The starting design, a 124-residue nanobody, sat against a dockerin domain-containing protein from Acetivibrio mesophilus through its CDR1 and CDR3 loops. All structures and binding outcomes here were computed, and none was tested experimentally.

Target: MPTPTHKPTSMPTTTHKPTPITTAICVPTPTPTSSVEILYGDLNNDNNVNSTDVTYMKRFLLGRLNTLPNPEVADVNQDGKINSTDLTILRRYILRRISSLPI

Starting design: QVQLVESGGGLVQAGGSLKVSCAASGRTIKYYNLAWFRQAPGKEREFVSGIDTDGTPHYADSVKGRFTISRDNTKNTVSLQMDSLKPEDTAVYYCAAVVRAGGFYYRPSAWPYWGQGTQVTVSS

Backbone model:
């Protein structure tokens, strides 16, 4: 009488590679003045730092604006306040009397 | 943009205490004036309490001495401790935020960012 033969069952494995979660690792922003760059001085979020941003800062300081797209870029001396000192620094940067932001 | 989510609402007996909190995300709150508003059924949204960027608190006359606002820029939260609660404090409580120079404003129309609110019910 033939012995019952048990075929080894190769179970289907997870051979289908799951789509990698493209969520960035929690630490993808190294010291990134580079990869998630904050452009200090770009108050209207147009990716430029020019006289339009000075006008935007003046309107803000006069109380004519009730929002900034990214308030952090307006704090160009990083003292935690957005005030006339930041306006002065921004103007000096645009006039090339300061070579980089933030200071 | 800053997003705001309130929590901590519930049912409490008159004379009791409750703390509501507002967690912010998307932006650090350190540049924002923050406020709590409330709306009872059939009424307009009204100012309750606020706190400016320097930590100076503001209170509506109806809550002075009973409510205490605080902010924690490290945890990105603003909280309202409500003591000696009365049935007239029953409302939906809303967290609001603004970046604005010059003074503190009390009208709801001056505040562009709002949470969805948390219900506070004070029973007799």
């Amino acid at each position: 009488m033939p012995t019952p033969t048990h075929k080894p069952t190769s179970m289907p494995t997870t051979t289908h590679k799951p789509t990698p979660i493209t969520t960035a690792i929690c630490v993808p922003t190294p010291t990134p003045t580079s990869s998630v760059e904050i452009l200090y001085g770009d108050l209207n979020n147009d990716n430029n730092v020019n006289s339009t941003d000075v006008t935007y800062m003046k309107r803000f300081l006069l109380g004519r604006l009730n929002t900034l797209p990214n308030p952090e870029v307006a704090d160009v001396n990083q003292d935690g306040k957005i005030n006339s000192t930041d306006l002065t620094i921004l103007r000096r940067y645009i006039l090339r009397r300061i070579s980089s932001l933030p200071i | 943009q800053v997003q705001l989510v309130e929590s901590g609402g519930g049912l409490v007996q008159a004379g009791g205490s409750l703390k509501v909190s507002c967690a912010a995300s998307g932006r650090t709150i350190k540049y924002y004036n923050l406020a709590w508003f409330r709306q009872a059924p059939g009424k307009e949204r009204e100012f309750v309490s606020g706190i400016d960027t320097d930590g100076t608190p503001h209170y509506a006359d109806s809550v002075k001495g009973r409510f205490t606002i605080s902010r924690d820029n490290t945890k990105n939260t603003v909280s309202l401790q409500m003591d000696s609660l009365k049935p007239e404090d029953t409302a939906v409580y809303y967290c609001a935020a603004v970046v604005r120079a010059g003074g503190f404003y009390y009208r709801p129309s001056a505040w562009p960012y709002w949470g969805q609110g948390t219900q506070v019910t004070v029973s007799s």

Residues are numbered sequentially along each chain, without an antibody numbering scheme. In CDR1, R27 hydrogen-bonded to the backbone of target P69, Y32 rested on target P71, and Y31 lay across a patch around target D75. In CDR3, V98, V99, R100, A101 and Y113 met the target's helical F60 and L61 and the stretch from N66 to P71.

The first design combined Y106R, A110E and P112A in CDR3. Y106 had no stable contact, while A110 and P112 only grazed target N66. This variant was predicted to bind about as tightly as the starting design, which remained the running best. A112 lay against target T67, but neither new charged residue found a steady partner, which may explain why little changed.

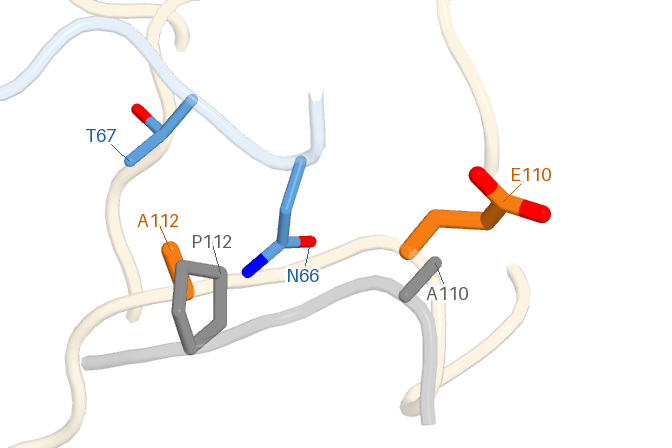
P112A and A110E are shown near target N66 and T67, with old side chains in gray, new ones in orange and target residues in blue. In every panel, a dashed line is a polar contact in that particular model; the text counts only contacts that most of the models share.

The next swap, R100G, removed a CDR3 side chain that leaned on target N66. So edited, the binder was expected to bind less strongly. The pose shifted, G100 only brushed target F60 and I82, and binder V99 and A101 lost target L68 and L61, respectively. Glycine probably cost both the side-chain contact and some of the loop's rigidity.

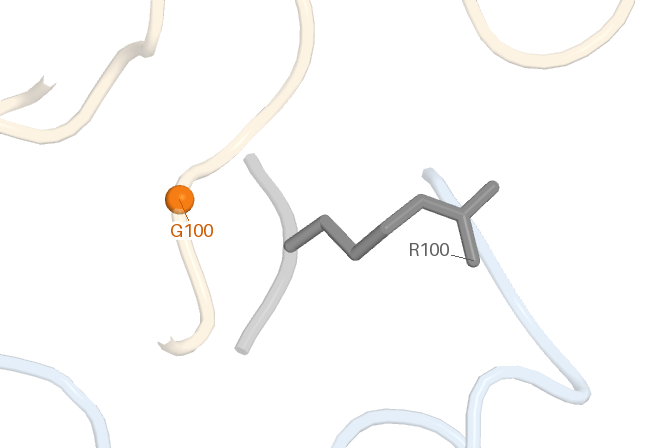
R100G is shown with the old binder laid onto the new pose and no target residue near enough to draw.

V99Q changed the CDR3 residue that nestled against target F60, L68 and P71 and shared a backbone hydrogen bond with target T67. Its predicted association was strongly disfavored relative to the running best, and the binder could not be placed reliably. A longer, polar side chain was probably a poor match for this hydrophobic patch.

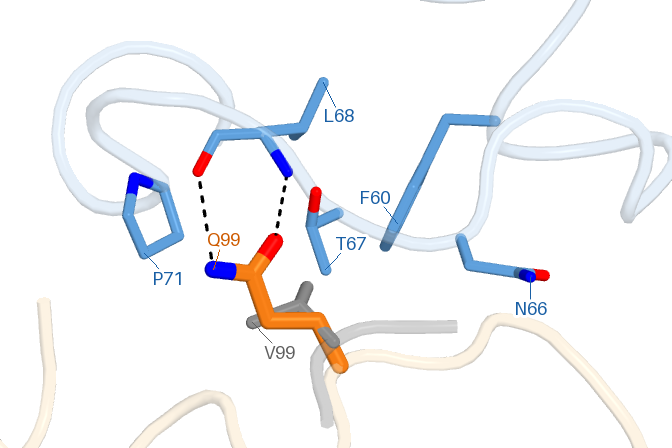
V99Q is shown with target F60, N66, T67, L68 and P71.

V98T altered the neighboring valine, which rested on target N66. Predicted binding improved, and this design became the running best. T98 hydrogen-bonded to the backbone of target N66. Binder V99 gained a backbone hydrogen bond to that same residue and a contact with target T67, and binder R100 also hydrogen-bonded to N66. Threonine keeps valine's branched shape while adding a hydroxyl, which apparently suited this polar target loop.

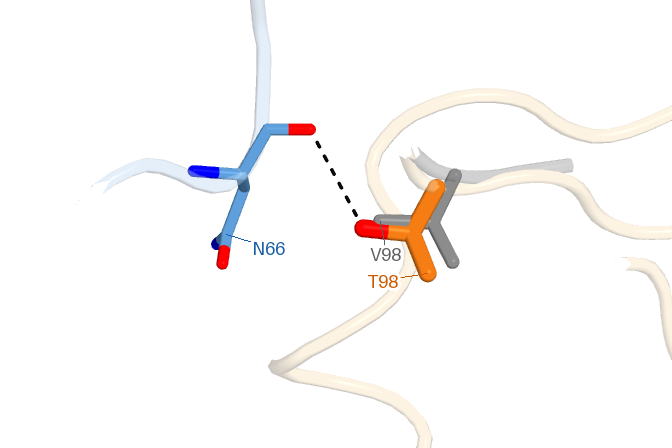
V98T is shown beside target N66.

T98S then removed the methyl group from the threonine bonded to the backbone of target N66. The expected effect on affinity was severely detrimental, and no dependable pose emerged. Since serine retains the hydroxyl and valine had supported a pose without one, the branched shape probably mattered, perhaps by holding the loop in position.

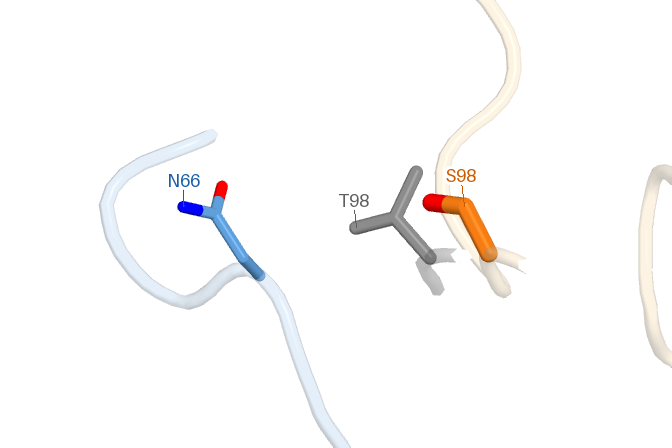
T98S is shown beside target N66.

Another design combined D54G in CDR2 with V99W and P112Q. D54 grazed target K81, V99 contacted target F60, T67, L68 and P71, and P112 lay on target N66 and T67. The variant was predicted to bind far less tightly than the running best, and its placement was uncertain. Tryptophan may have overfilled the valine's site, although the three swaps could not be separated.

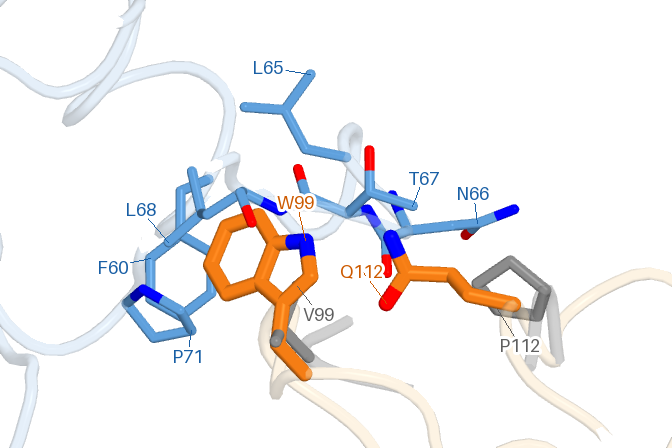
V99W and P112Q are shown on the earlier design's pose, with target F60, L65, N66, T67, L68 and P71.

Y31F, V99A and A101Y came next. Y31 touched target P71, E72, D75, G80 and I82 and hydrogen-bonded to D75, V99 occupied the hydrophobic patch, and A101 touched target F60. With these swaps, the binder was expected to bind much less strongly, and it had no trustworthy pose. Losing the tyrosine hydroxyl and shrinking the valine were both plausible causes, but no swap was isolated.

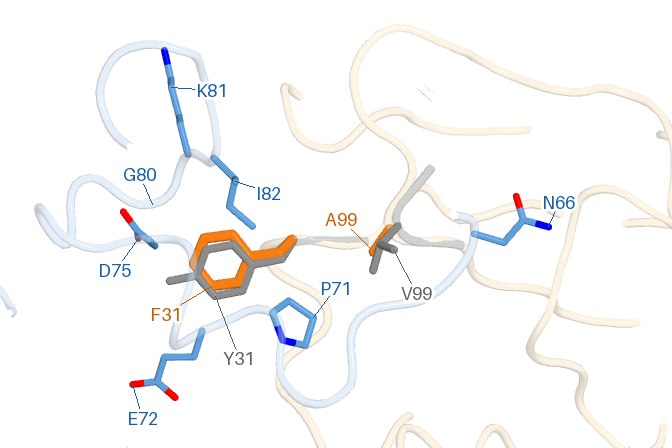
Y31F and V99A are shown on the earlier design's pose, with target residues including N66, P71, D75 and I82.

Y31F was also combined with Y32L and D54G, changing the tyrosine bonded to target D75, the tyrosine on target P71 and the aspartate near target K81. Association was computed to be heavily disfavored, again without a reliable pose. Phenylalanine cannot make the hydroxyl's hydrogen bond, and leucine offers proline no aromatic face, so either loss may have contributed, as may the glycine.

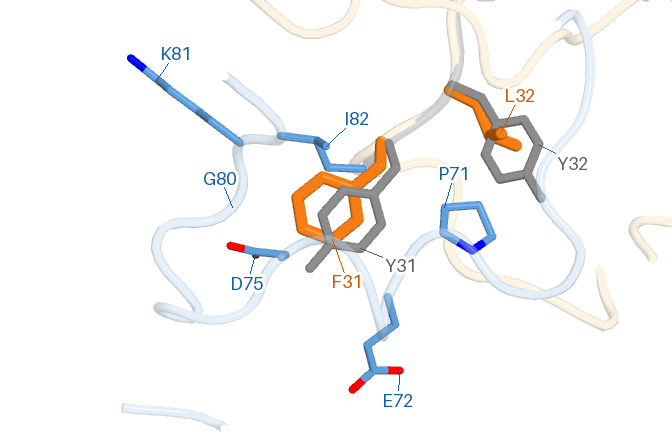
Y31F and Y32L are shown on the earlier design's pose, with target residues including P71, E72, D75 and K81.

S109P replaced a CDR3 serine that made only slight contact with target N66. Modelled binding improved, and the swap joined V98T in the running best. The backbone of P109 hydrogen-bonded to target N66. Proline restricts backbone rotation and may have steadied the loop in a shape that presented its carbonyl to the target.

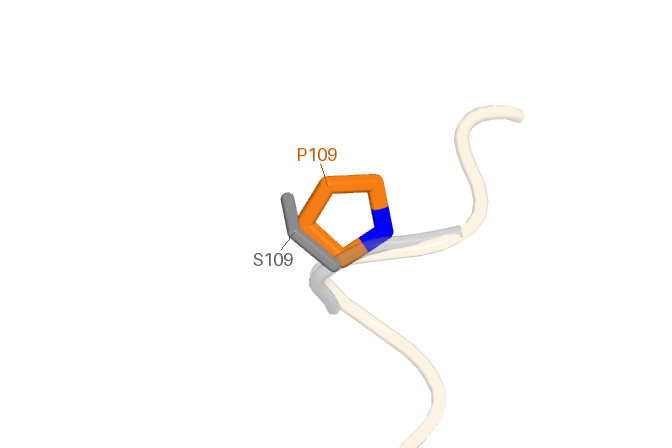
S109P is shown with no target residue near enough to draw.

The following design carried R100Y, A110S and Y113N. R100 by then touched target G63, L65 and N66, hydrogen-bonding to N66 and the G63 backbone. A110 skimmed target N66, and Y113 lay on target T67. The predicted effect on affinity was strongly detrimental, with no well-defined pose. Loss of arginine's hydrogen bonds or of the ring against T67 could each have been responsible.

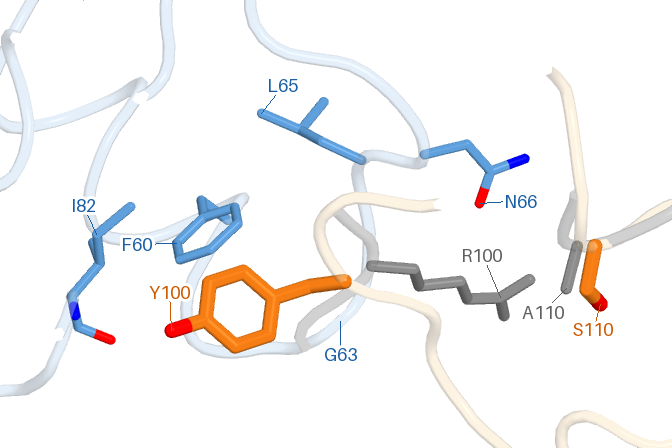
R100Y and A110S are shown on the earlier design's pose, with target F60, G63, L65, N66 and I82.

T56N, A101Y and A110V were introduced together. T56 in CDR2 had no lasting contact, A101 touched target F60, and A110 grazed target N66. This variant was predicted to bind more tightly and became the running best, carrying all three swaps forward. Y101 reached both F60 and L61 on the target, whereas N56 stayed off the interface and V110 remained marginal. Binder V99 lost target P71, R100 lost target L65, and P109 lost its hydrogen bond. A larger ring covering hydrophobic surface was a plausible source of the gain, though A101Y was never tested alone. Its tolerance here suggested that Y31F or V99A had undermined the earlier combination.

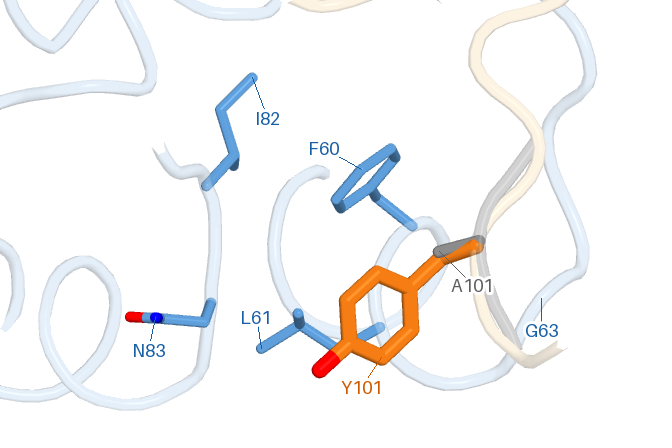
A101Y is shown with target F60, L61, G63, I82 and N83.

Y31L replaced the tyrosine that spanned target P71, E72, D75, G80 and I82. With this single swap, the binder was expected to bind far less strongly, and its position could not be established. Leucine lacks both the broad ring and the hydroxyl that reached target D75. Together with the phenylalanine designs, this pointed to a preference for tyrosine, without showing which feature mattered more.

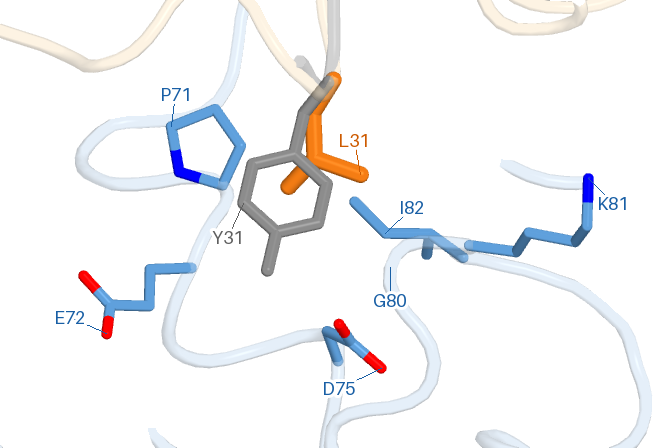
Y31L is shown on the earlier design's pose, with target P71, E72, D75, G80, K81 and I82.

P112K changed the proline lying on target N66 and T67. Predicted association was strongly disfavored relative to the running best. K112 kept only the T67 contact. Binder V99 regained target P71 but lost its contacts with target N66 and T67, including the backbone hydrogen bond. Alanine had been tolerated at 112 in an earlier combination, so lysine's length or charge may have disturbed the loop more than the loss of proline itself.

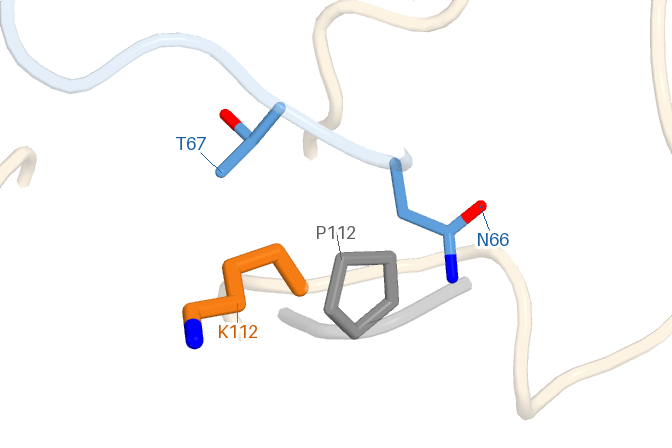
P112K is shown with target N66 and T67.

Y32W enlarged the aromatic residue resting on target P71. Computed binding worsened sharply. W32 still touched P71, and the only contact lost was between binder V99 and target L68. The bulkier ring may have displaced CDR3, but the contacts did not account for so large a drop.

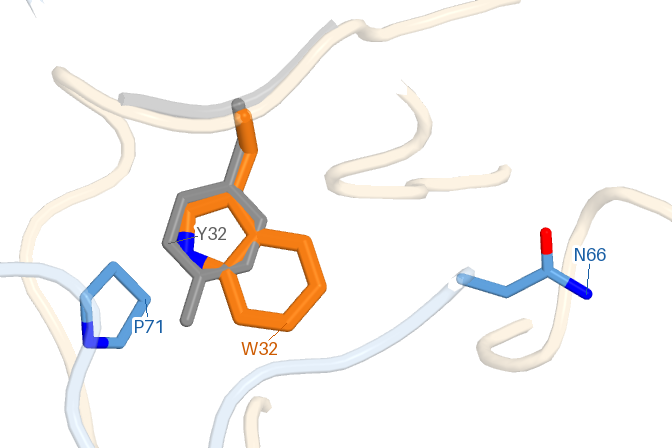
Y32W is shown with target N66 and P71.

A further design combined T98S, Y101D and Y113N. T98 bonded to the backbone of target N66, Y101 covered target F60 and L61, and Y113 lay on target T67. The expected effect on affinity was severely detrimental, and no credible pose was found. T98S had been very damaging alone, so the other swaps could not be judged, although aspartate is chemically ill suited to a hydrophobic surface.

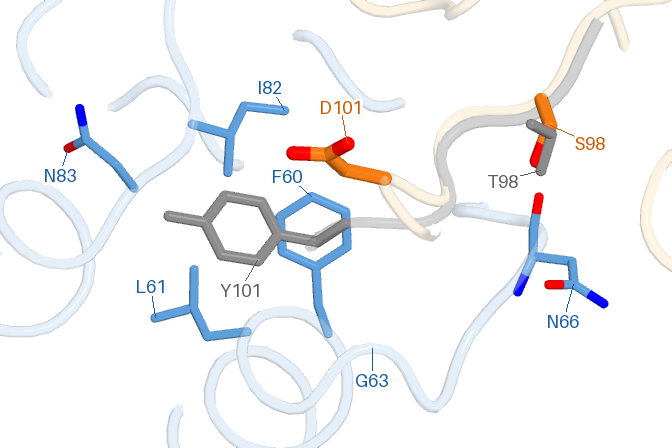
Y101D and T98S are shown on the earlier design's pose, with target residues including F60, L61 and N66.

V99Y placed an aromatic ring where valine touched target F60, N66, T67 and L68 and shared a backbone hydrogen bond with N66. The variant was predicted to bind far less tightly than the running best and could not be positioned with confidence. Glutamine and tyrosine had each fared poorly here alone, as had tryptophan and alanine in combinations, suggesting a site closely fitted to valine.

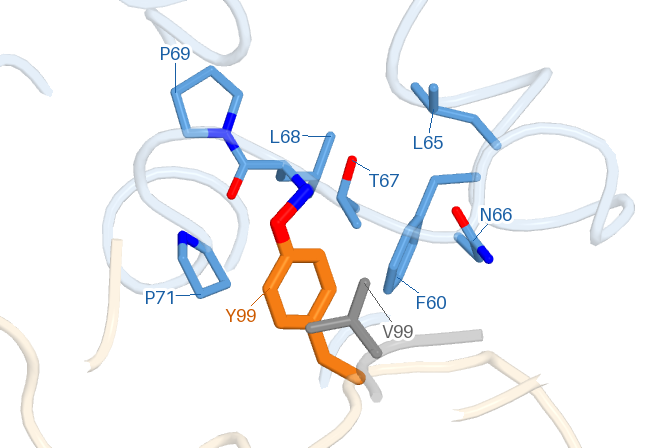
V99Y is shown with target residues including F60, N66, T67, L68 and P71.

The best design overall carried T56N, V98T, A101Y, S109P and A110V. It was predicted to bind far better than the starting design, with a confidently modelled interface that also included a salt bridge from binder D54 to target K81.

Final design: QVQLVESGGGLVQAGGSLKVSCAASGRTIKYYNLAWFRQAPGKEREFVSGIDTDGNPHYADSVKGRFTISRDNTKNTVSLQMDSLKPEDTAVYYCAATVRYGGFYYRPPVWPYWGQGTQVTVSS

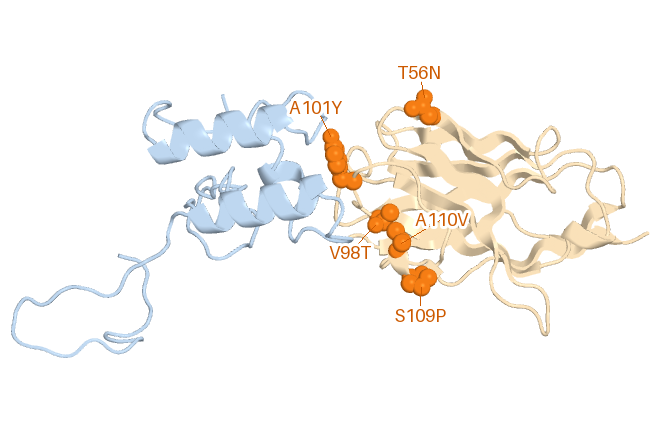
The final complex is shown with the target in pale blue, the binder in pale orange and side chains that differ from the start as orange spheres.

For this target, the predictions favor a binder that covers the hydrophobic F60, L61 and L68, hydrogen-bonds to the loop around N66, and presents aromatic rings near P71. On the binder, that means tyrosine at 31 to reach target D75, tyrosine at 32 against target P71, and a CDR3 core of branched, hydroxyl-bearing threonine at 98, compact hydrophobic valine at 99 and hydrogen-bonding arginine at 100. Proline is favored at 109, probably for loop shape, and a compact residue at 112. Tyrosine at 101 has support only from a combination, and the contributions of R27, D54 and Y113 were never isolated. The predictions argue against serine at 98, polar or bulky residues at 99, glycine at 100, leucine at 31, tryptophan at 32 and lysine at 112.